# Side-chain chemistry at a DUF4738 interface

How can one small protein cover exposed hydrophobic side chains while accommodating the charges around them? This site on a DUF4738 domain-containing protein from Flavobacteriaceae poses that problem twice: along a helix of mixed oily and charged residues, and across strands and loops bearing tyrosines and carboxylates.

Target sequence: MKQILSILSCLALLFLSSCDQRSSEKERLENAISEFNQKQTVLETQTFYPETYTEIKTDSIISDTFKVSISNYSNMQKTIVLNEKPSVKTEASKAHRVFESDVLVAVQNKVIFEGHFSAVDFKNNNTSEFWKDATLEHIWVNQDQSDETQLLLGVSIVNPKSKAYKYYEMRIDHFGKQSIQLIEETS

Starting minibinder, 94 residues: SIESAVEFFQDPKVARLFMDYAKEDIDSQDLSEKEIEKKVENYILFALYVISLLPSDEERLKAYQILKEAIEELGDERFKNLLEYAKRKIKNLQ

Predicted structure:
């Protein structure tokens, strides 16, 4: 019947495009690489902070209770462009890389808290312009204010275009219960 | 578009096509050591970007492991920072 012939014709077309699909796959790969290279050529005129991947890891023991490991590192694929219109044609545009942090906390060799953080985790439903170009700066242990019952971490978030900042305190108890409070911000 | 390359990193046979393409591109040209370094870095950055677009944690983890091993096989200190970035991505997925 005509429907069966139509189905057979569609199947035959699928078999013919199988050979073209191998050529098409290589061509798609080449086009994707070419498009990426065009983006990288534009980025080569940029100055980045930091220039390459940067990771700073700190390990602390607080009051013989908390073993804390914090890693602050740059994301190589996310930036904040600082000067969208350079004052001279030959001036390199400047970009600030986005940072992320990993926090691991153990008590008596048992992991009680593990978190991965970026700026968005502190935004909370705030819609201010600060958050459009915000990045973590770093997370650190507040050794002076921490004790055997509570671990206090400082969290610094910056907007490198406006130079505004927000400072949070993260509390972690020995059961791994977390709370976060805004402490200070620019206006 | 670059996003259309995502499916190439879901299949090891197609990922080998990418590695073969990169090697042939570099070997077929009379490039200085700086030009070779720049091209290799760019191919690593391309792979990192496309891997980040894979739809599942399992697929991303497998692809980052392959990339890590490829960078380790190069044995070139110039890419140490990108190797550490790949290791970070693997850790975040485990």
């Amino acid at each position: 019947m005509k429907q069966i012939l139509s189905i057979l014709s569609c199947l035959a077309l699928l078999f013919l495009s199988s050979c073209d699909q191998r050529s098409s796959e290589k061509e798609r790969l080449e086009n994707a690489i070419s498009e990426f290279n065009q983006k990288q050529t534009v980025l080569e005129t940029q100055t980045f902070y930091p220039e390459t991947y940067t990771e700073i890891k700190t390990d602390s023991i607080i009051s013989d209770t908390f073993k804390v490991s914090i890693s602050n590192y740059s994301n190589m694929q996310k930036t904040i462009v600082l000067n969208e219109k350079p004052s001279v044609k030959t001036e390199a545009s400047k970009a600030h890389r986005v940072f992320e942090s990993d926090v691991l906390v153990a008590v008596q060799n048992k992991v009680i808290f593990e978190g991965h953080f970026s700026a968005v985790d502190f935004k909370n439903n705030n819609t201010s312009e600060f958050w459009k170009d915000a990045t973590l700066e770093h997370i650190w242990v507040n050794q002076d204010q921490s004790d055997e019952t509570q671990l206090l971490l400082g969290v610094s978030i910056v907007n490198p275009k406006s130079k505004a900042y927000k400072y949070y305190e993260m509390r972690i108890d020995h059961f791994g219960k977390q709370s976060i409070q805004l402490i200070e911000e620019t206006s | 578009s670059i996003e259309s390359a995502v499916e190439f990193f879901q299949d090891p046979k197609v990922a080998r096509l990418f590695m073969d393409y990169a090697k042939e591109d570099i070997d077929s040209q009379d490039l200085s050591e700086k030009e070779i370094e720049k091209k290799v870095e760019n191919y690593i950055l391309f792979a990192l970007y496309v891997i980040s677009l894979l739809p599942s944690d399992e697929e991303r983890l497998k692809a980052y492991q392959i990339l890590k091993e490829a960078i380790e096989e190069l044995g070139d200190e110039r890419f140490k920072n990108l190797l550490e970035y790949a290791k970070r991505k693997i850790k975040n997925l485990q």

All structures and binding effects here, however believable, come from computation rather than measurement. Each variant is made from the incumbent, the best design so far, and compared with it. Residues belong to the binder unless marked as the target's.

## 1. L17Q

Q: What does L17Q do in helix 2?

A: Computed binding is essentially unchanged, and L17 stays. Leucine rests against target L29, whereas glutamine only grazes target R22, E25 and L29. This hydrophobic contact seems dispensable.

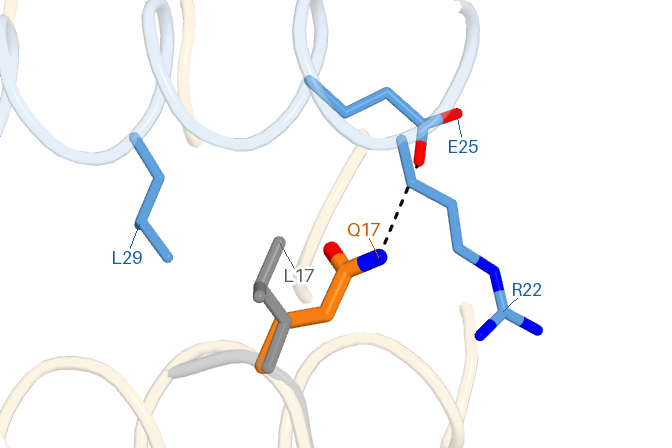
L17Q near target R22, E25 and L29, with the old binder overlaid on the new pose, the old side chain gray, the new orange and target residues blue. Here and below, any dashes link polar atoms that lie close in one sampled model; the text goes by what most predictions agree on, which may be fewer bonds.

## 2. K38E

Q: How does the charge reversal K38E fare in helix 3?

A: It is computed to be unfavorable, so K38 remains. Lysine forms a salt bridge with target E44, and glutamate could repel that carboxylate. The variant cannot be placed reliably, leaving this explanation tentative.

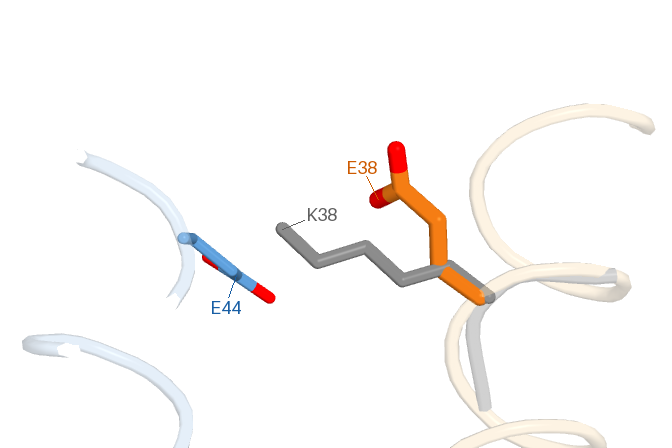
K38E, overlaid on the earlier pose, beside target E44.

## 3. F8Y

Q: What follows when F8Y adds a hydroxyl in helix 1?

A: Computed binding holds level, and the incumbent stands. Phenylalanine lies against target E25, R28 and L29. Tyrosine keeps the first two and hydrogen-bonds to target R28, while binder F9 takes over target L29, apparently an even trade.

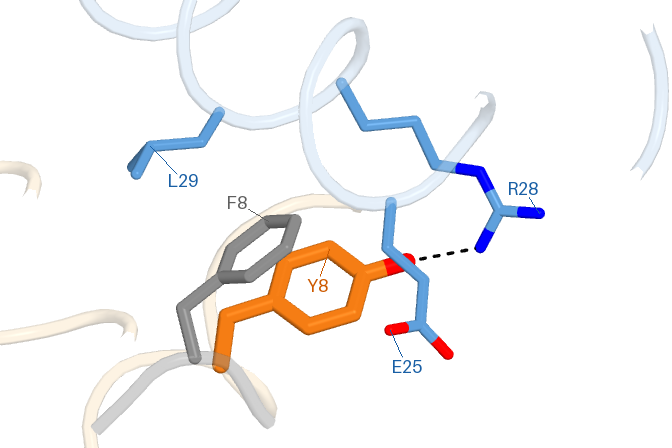
F8Y with target E25, R28 and L29.

## 4. V14L

Q: What is the effect of V14L in helix 2?

A: Computed binding goes up, making this the incumbent. Either side chain merely brushes target E25. Elsewhere, Y21 gains contact with target K26 and L29, while F8 leaves target R28. Leucine may adjust neighboring packing, but its own contacts do not explain the gain.

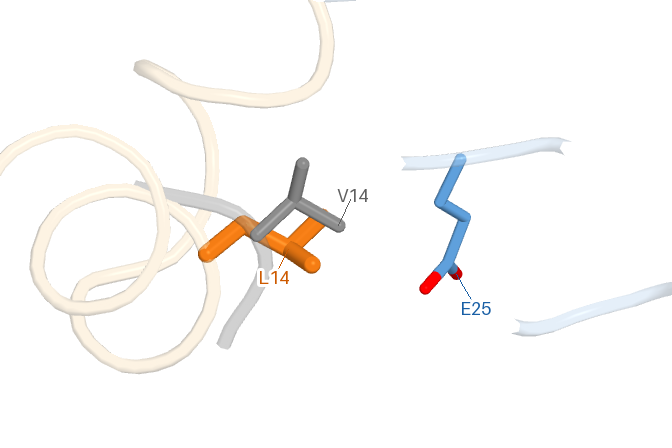
V14L beside target E25.

## 5. Y85T

Q: How does the design respond to Y85T in helix 5?

A: Computed binding goes down sharply, and Y85 is retained. Tyrosine fits against target Y53, N75 and M76 and hydrogen-bonds to target N75 and Q77. Threonine is probably too short to span this surface, although the variant yields no dependable pose to confirm it.

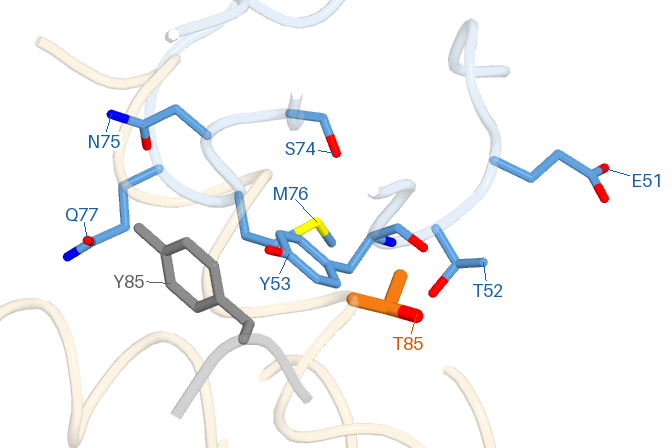
Y85T, overlaid on the earlier pose, near target Y53, N75, M76 and Q77.

## 6. K38H

Q: What happens with histidine at position 38, K38H?

A: The mutation is computed to be neutral and is not kept. In this incumbent, lysine only skims target E44, and histidine finds no lasting partner. Set beside K38E, this suggests that avoiding negative charge matters more than keeping lysine.

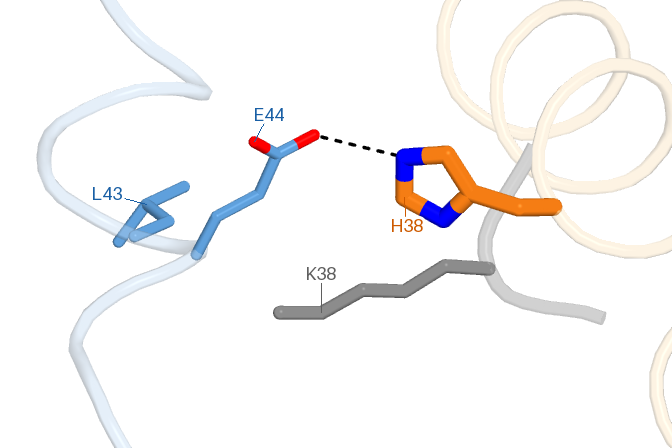
K38H near target L43 and E44.

## 7. L82I

Q: What comes of moving a branch point in helix 5 with L82I?

A: Computed binding goes down, so leucine stays. L82 touches target M76, which isoleucine fails to hold. E41 and L45 pick up that methionine, but E84 loses target Y53 and N92 its hydrogen bond to target Y73. Branching nearer the backbone may unsettle this helix's fit.

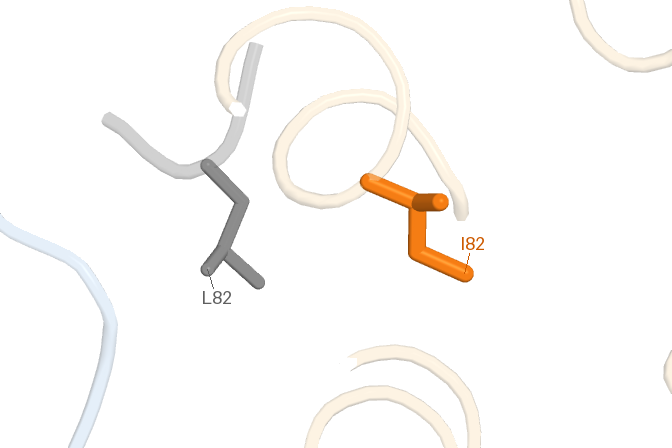
L82I, with the old binder overlaid on the new pose and no target residue close enough to draw.

## 8. L48Y

Q: How does L48Y play out in helix 3?

A: It is computed to be strongly unfavorable and is dropped. A backbone hydrogen bond to target Q77 gives way to packing against that residue. E84 and Y85 both lose target Y53, and Y85 loses its hydrogen bond to target N75. The bulky ring plausibly displaces these neighboring contacts.

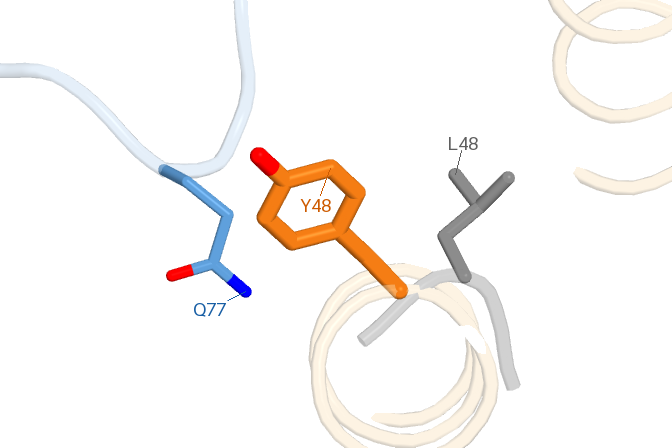
L48Y beside target Q77, with the old binder overlaid on the new pose.

## 9. F8D

Q: What results from exchanging a ring for a carboxylate in F8D?

A: Computed binding goes down, and F8 remains. Phenylalanine contacts target E25 and L29. Aspartate forms a salt bridge with target R28 but sits near the like charge of target E25. The binder shifts, and E7 loses its own bridge to target R28. Repulsion and lost ring packing probably outweigh the new pairing.

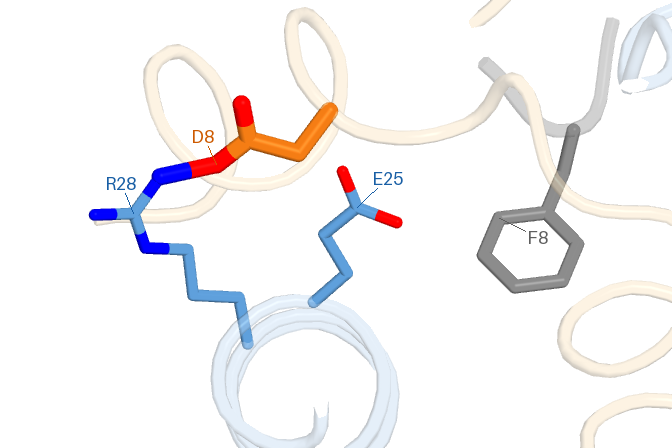
F8D with target E25 and R28, the old binder overlaid on the new pose.

## 10. S4F

Q: What does the larger side chain of S4F do in helix 1?

A: It is computed to be unfavorable, so serine stays. Serine lightly touches target R28 and A32; phenylalanine only grazes the arginine, and the binder moves. The added bulk appears to disturb the fit without supplying useful packing.

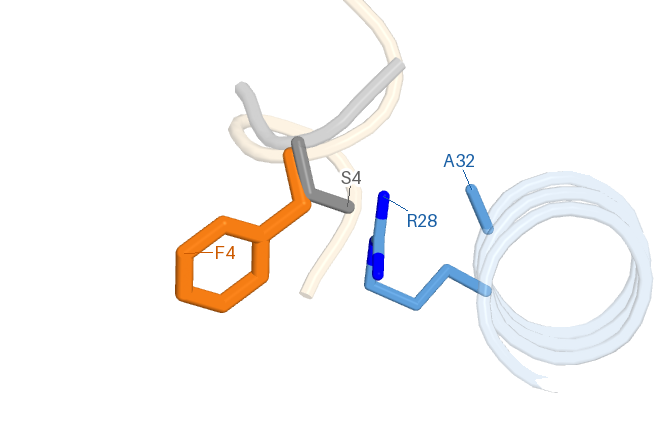
S4F near target R28 and A32.

## 11. E84M

Q: How does E84M fare in helix 5?

A: The mutation is computed to be favorable and joins the incumbent. Glutamate lies against target Y53; methionine keeps that contact and also reaches target E55. A flexible, uncharged chain likely suits an aromatic surface with an acidic neighbor better than another carboxylate does.

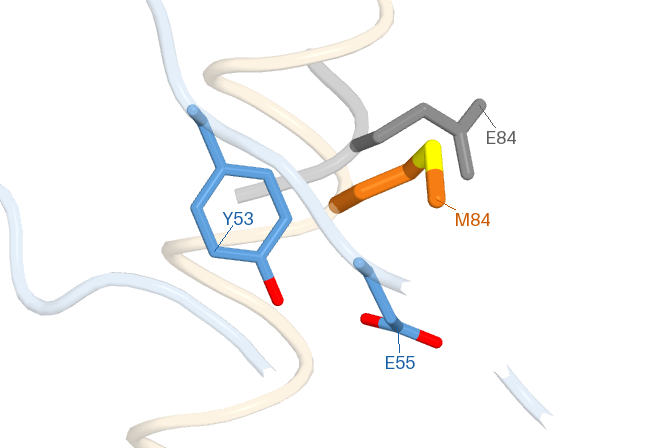
E84M with target Y53 and E55.

## 12. F46V

Q: What follows from F46V in helix 3?

A: Computed binding goes down, and F46 is kept. Its ring covers target L29, A32, I33 and F36. Valine instead meets target F36, K39 and Q40 in a shifted pose, and the bridge from E7 to target R28 breaks. Valine seems too small to fill the original hydrophobic patch.

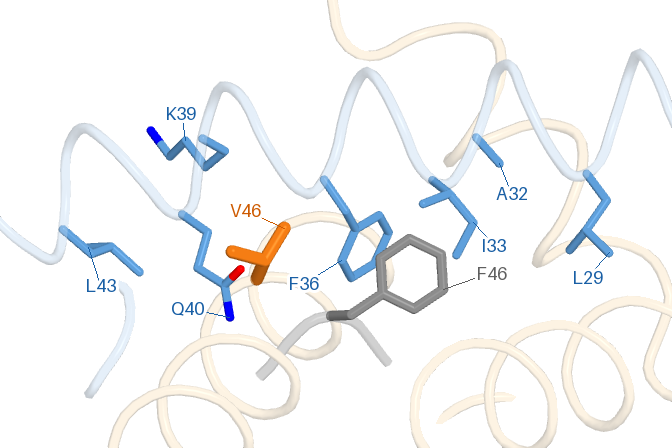
F46V along target L29, A32, I33, F36, K39 and Q40.

## 13. E41N

Q: What happens when E41N places an amide in helix 3?

A: Computed binding goes up markedly, and this variant becomes the incumbent. Glutamate has no stable partner, whereas asparagine nestles against target T52 and hydrogen-bonds to the backbone of target Y53. Its shorter, neutral side chain can donate a hydrogen bond, which may let this loop approach.

Nearby, E37 hydrogen-bonds to target T52 and K38 pairs with target E51; farther off, E24 pairs with target K26. These gains apparently outweigh losses that include the hydrogen bonds from L48 to target Q77 and from Y85 to target N75.

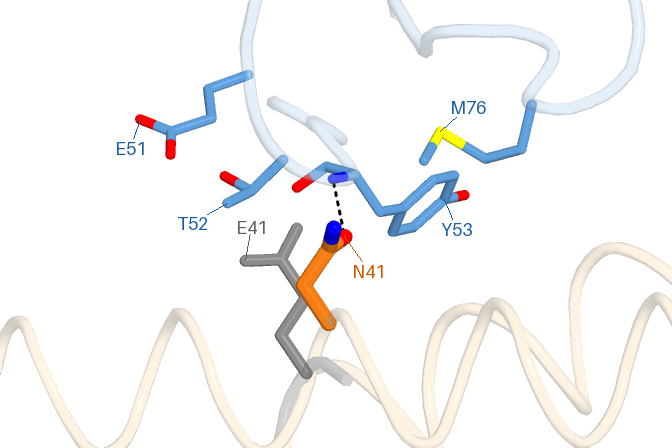
E41N near target E51, T52, Y53 and M76, with the old binder overlaid on the new pose.

## 14. I2Y

Q: What is the effect of I2Y in helix 1?

A: Computed binding stays about level, so isoleucine remains. Both residues contact target E35 and F36 and make a backbone hydrogen bond to that glutamate. Tyrosine also reaches target A32 and K39, but Y49 loses its hydrogen bond to that lysine, perhaps cancelling the benefit.

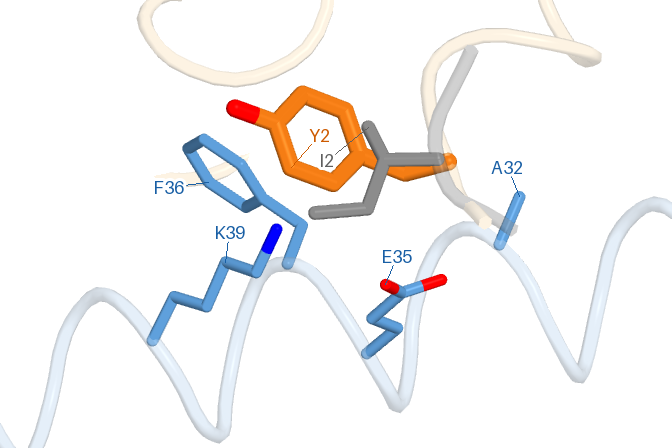
I2Y with target A32, E35, F36 and K39.

## 15. N92Q

Q: What does lengthening an amide with N92Q do in helix 5?

A: It is computed to be neutral, leaving the incumbent in place. Asparagine hydrogen-bonds to target Y73, while glutamine only brushes target Y73 and E100. That bond seems to contribute little.

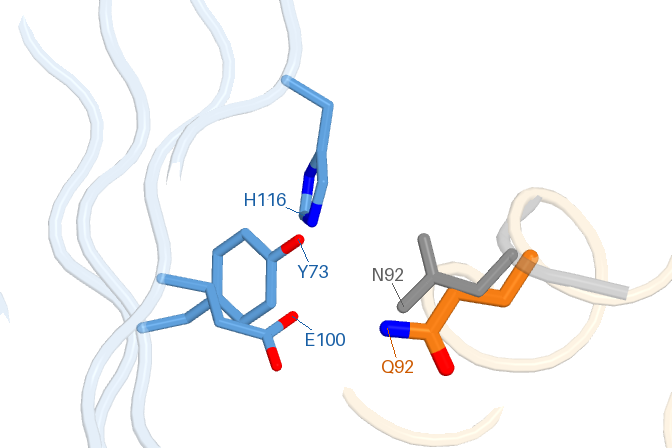
N92Q near target Y73, E100 and H116.

## 16. L48E

Q: How does position 48 respond to a charge, L48E?

A: Computed binding hardly moves, and L48 stays. Leucine now rests on target M76 and Q77. Glutamate gives up the methionine but touches and hydrogen-bonds to target Q77. Taken with L48Y, tested on an earlier incumbent, this suggests that bulk matters more here than polarity.

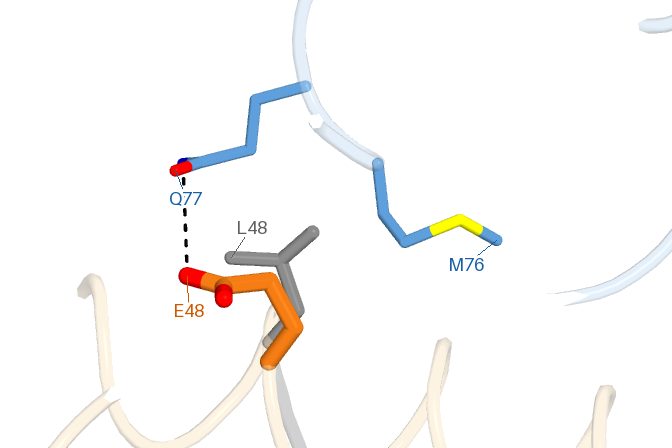
L48E beside target M76 and Q77.

## What the predictions favor

The best design overall carries V14L/E41N/E84M. Its computed binding is far above that of the start, and its interface is predicted with confidence.

Final sequence: SIESAVEFFQDPKLARLFMDYAKEDIDSQDLSEKEIEKKVNNYILFALYVISLLPSDEERLKAYQILKEAIEELGDERFKNLLMYAKRKIKNLQ

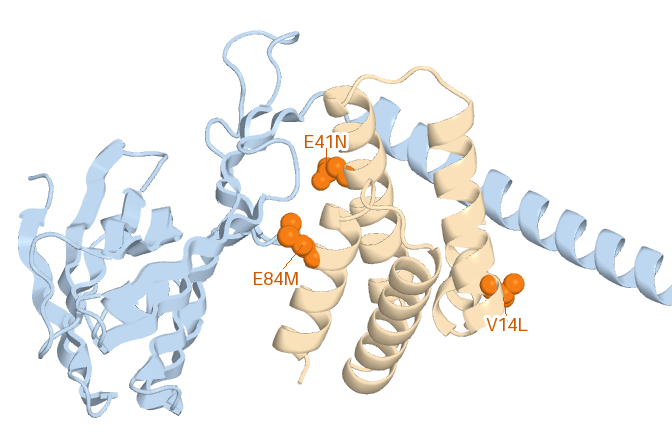
The final complex, with the target pale blue, the binder pale orange and the V14L/E41N/E84M side chains as orange spheres.

Along the target helix, the predictions favor broad hydrophobic cover, with a large ring at binder position 46 against target A32, I33 and F36. Position 8 accepts phenylalanine or tyrosine, and leucine is preferred to valine at 14.

Across the target's loops and strands, they favor a short neutral amide at 41 for the backbone of target Y53, tyrosine at 85 against target Y53 and M76, uncharged methionine at 84, and leucine over isoleucine at 82. R88 forms modelled salt bridges with target E55 and D102, though no variant tests their importance.

The predictions disfavor carboxylates at 8 and 38, near target acids; bulky rings at 4 and 48; and small replacements at 46 and 85. Positions 2, 17 and 92 tolerate the mutations tried. An added contact is best judged together with what it displaces elsewhere.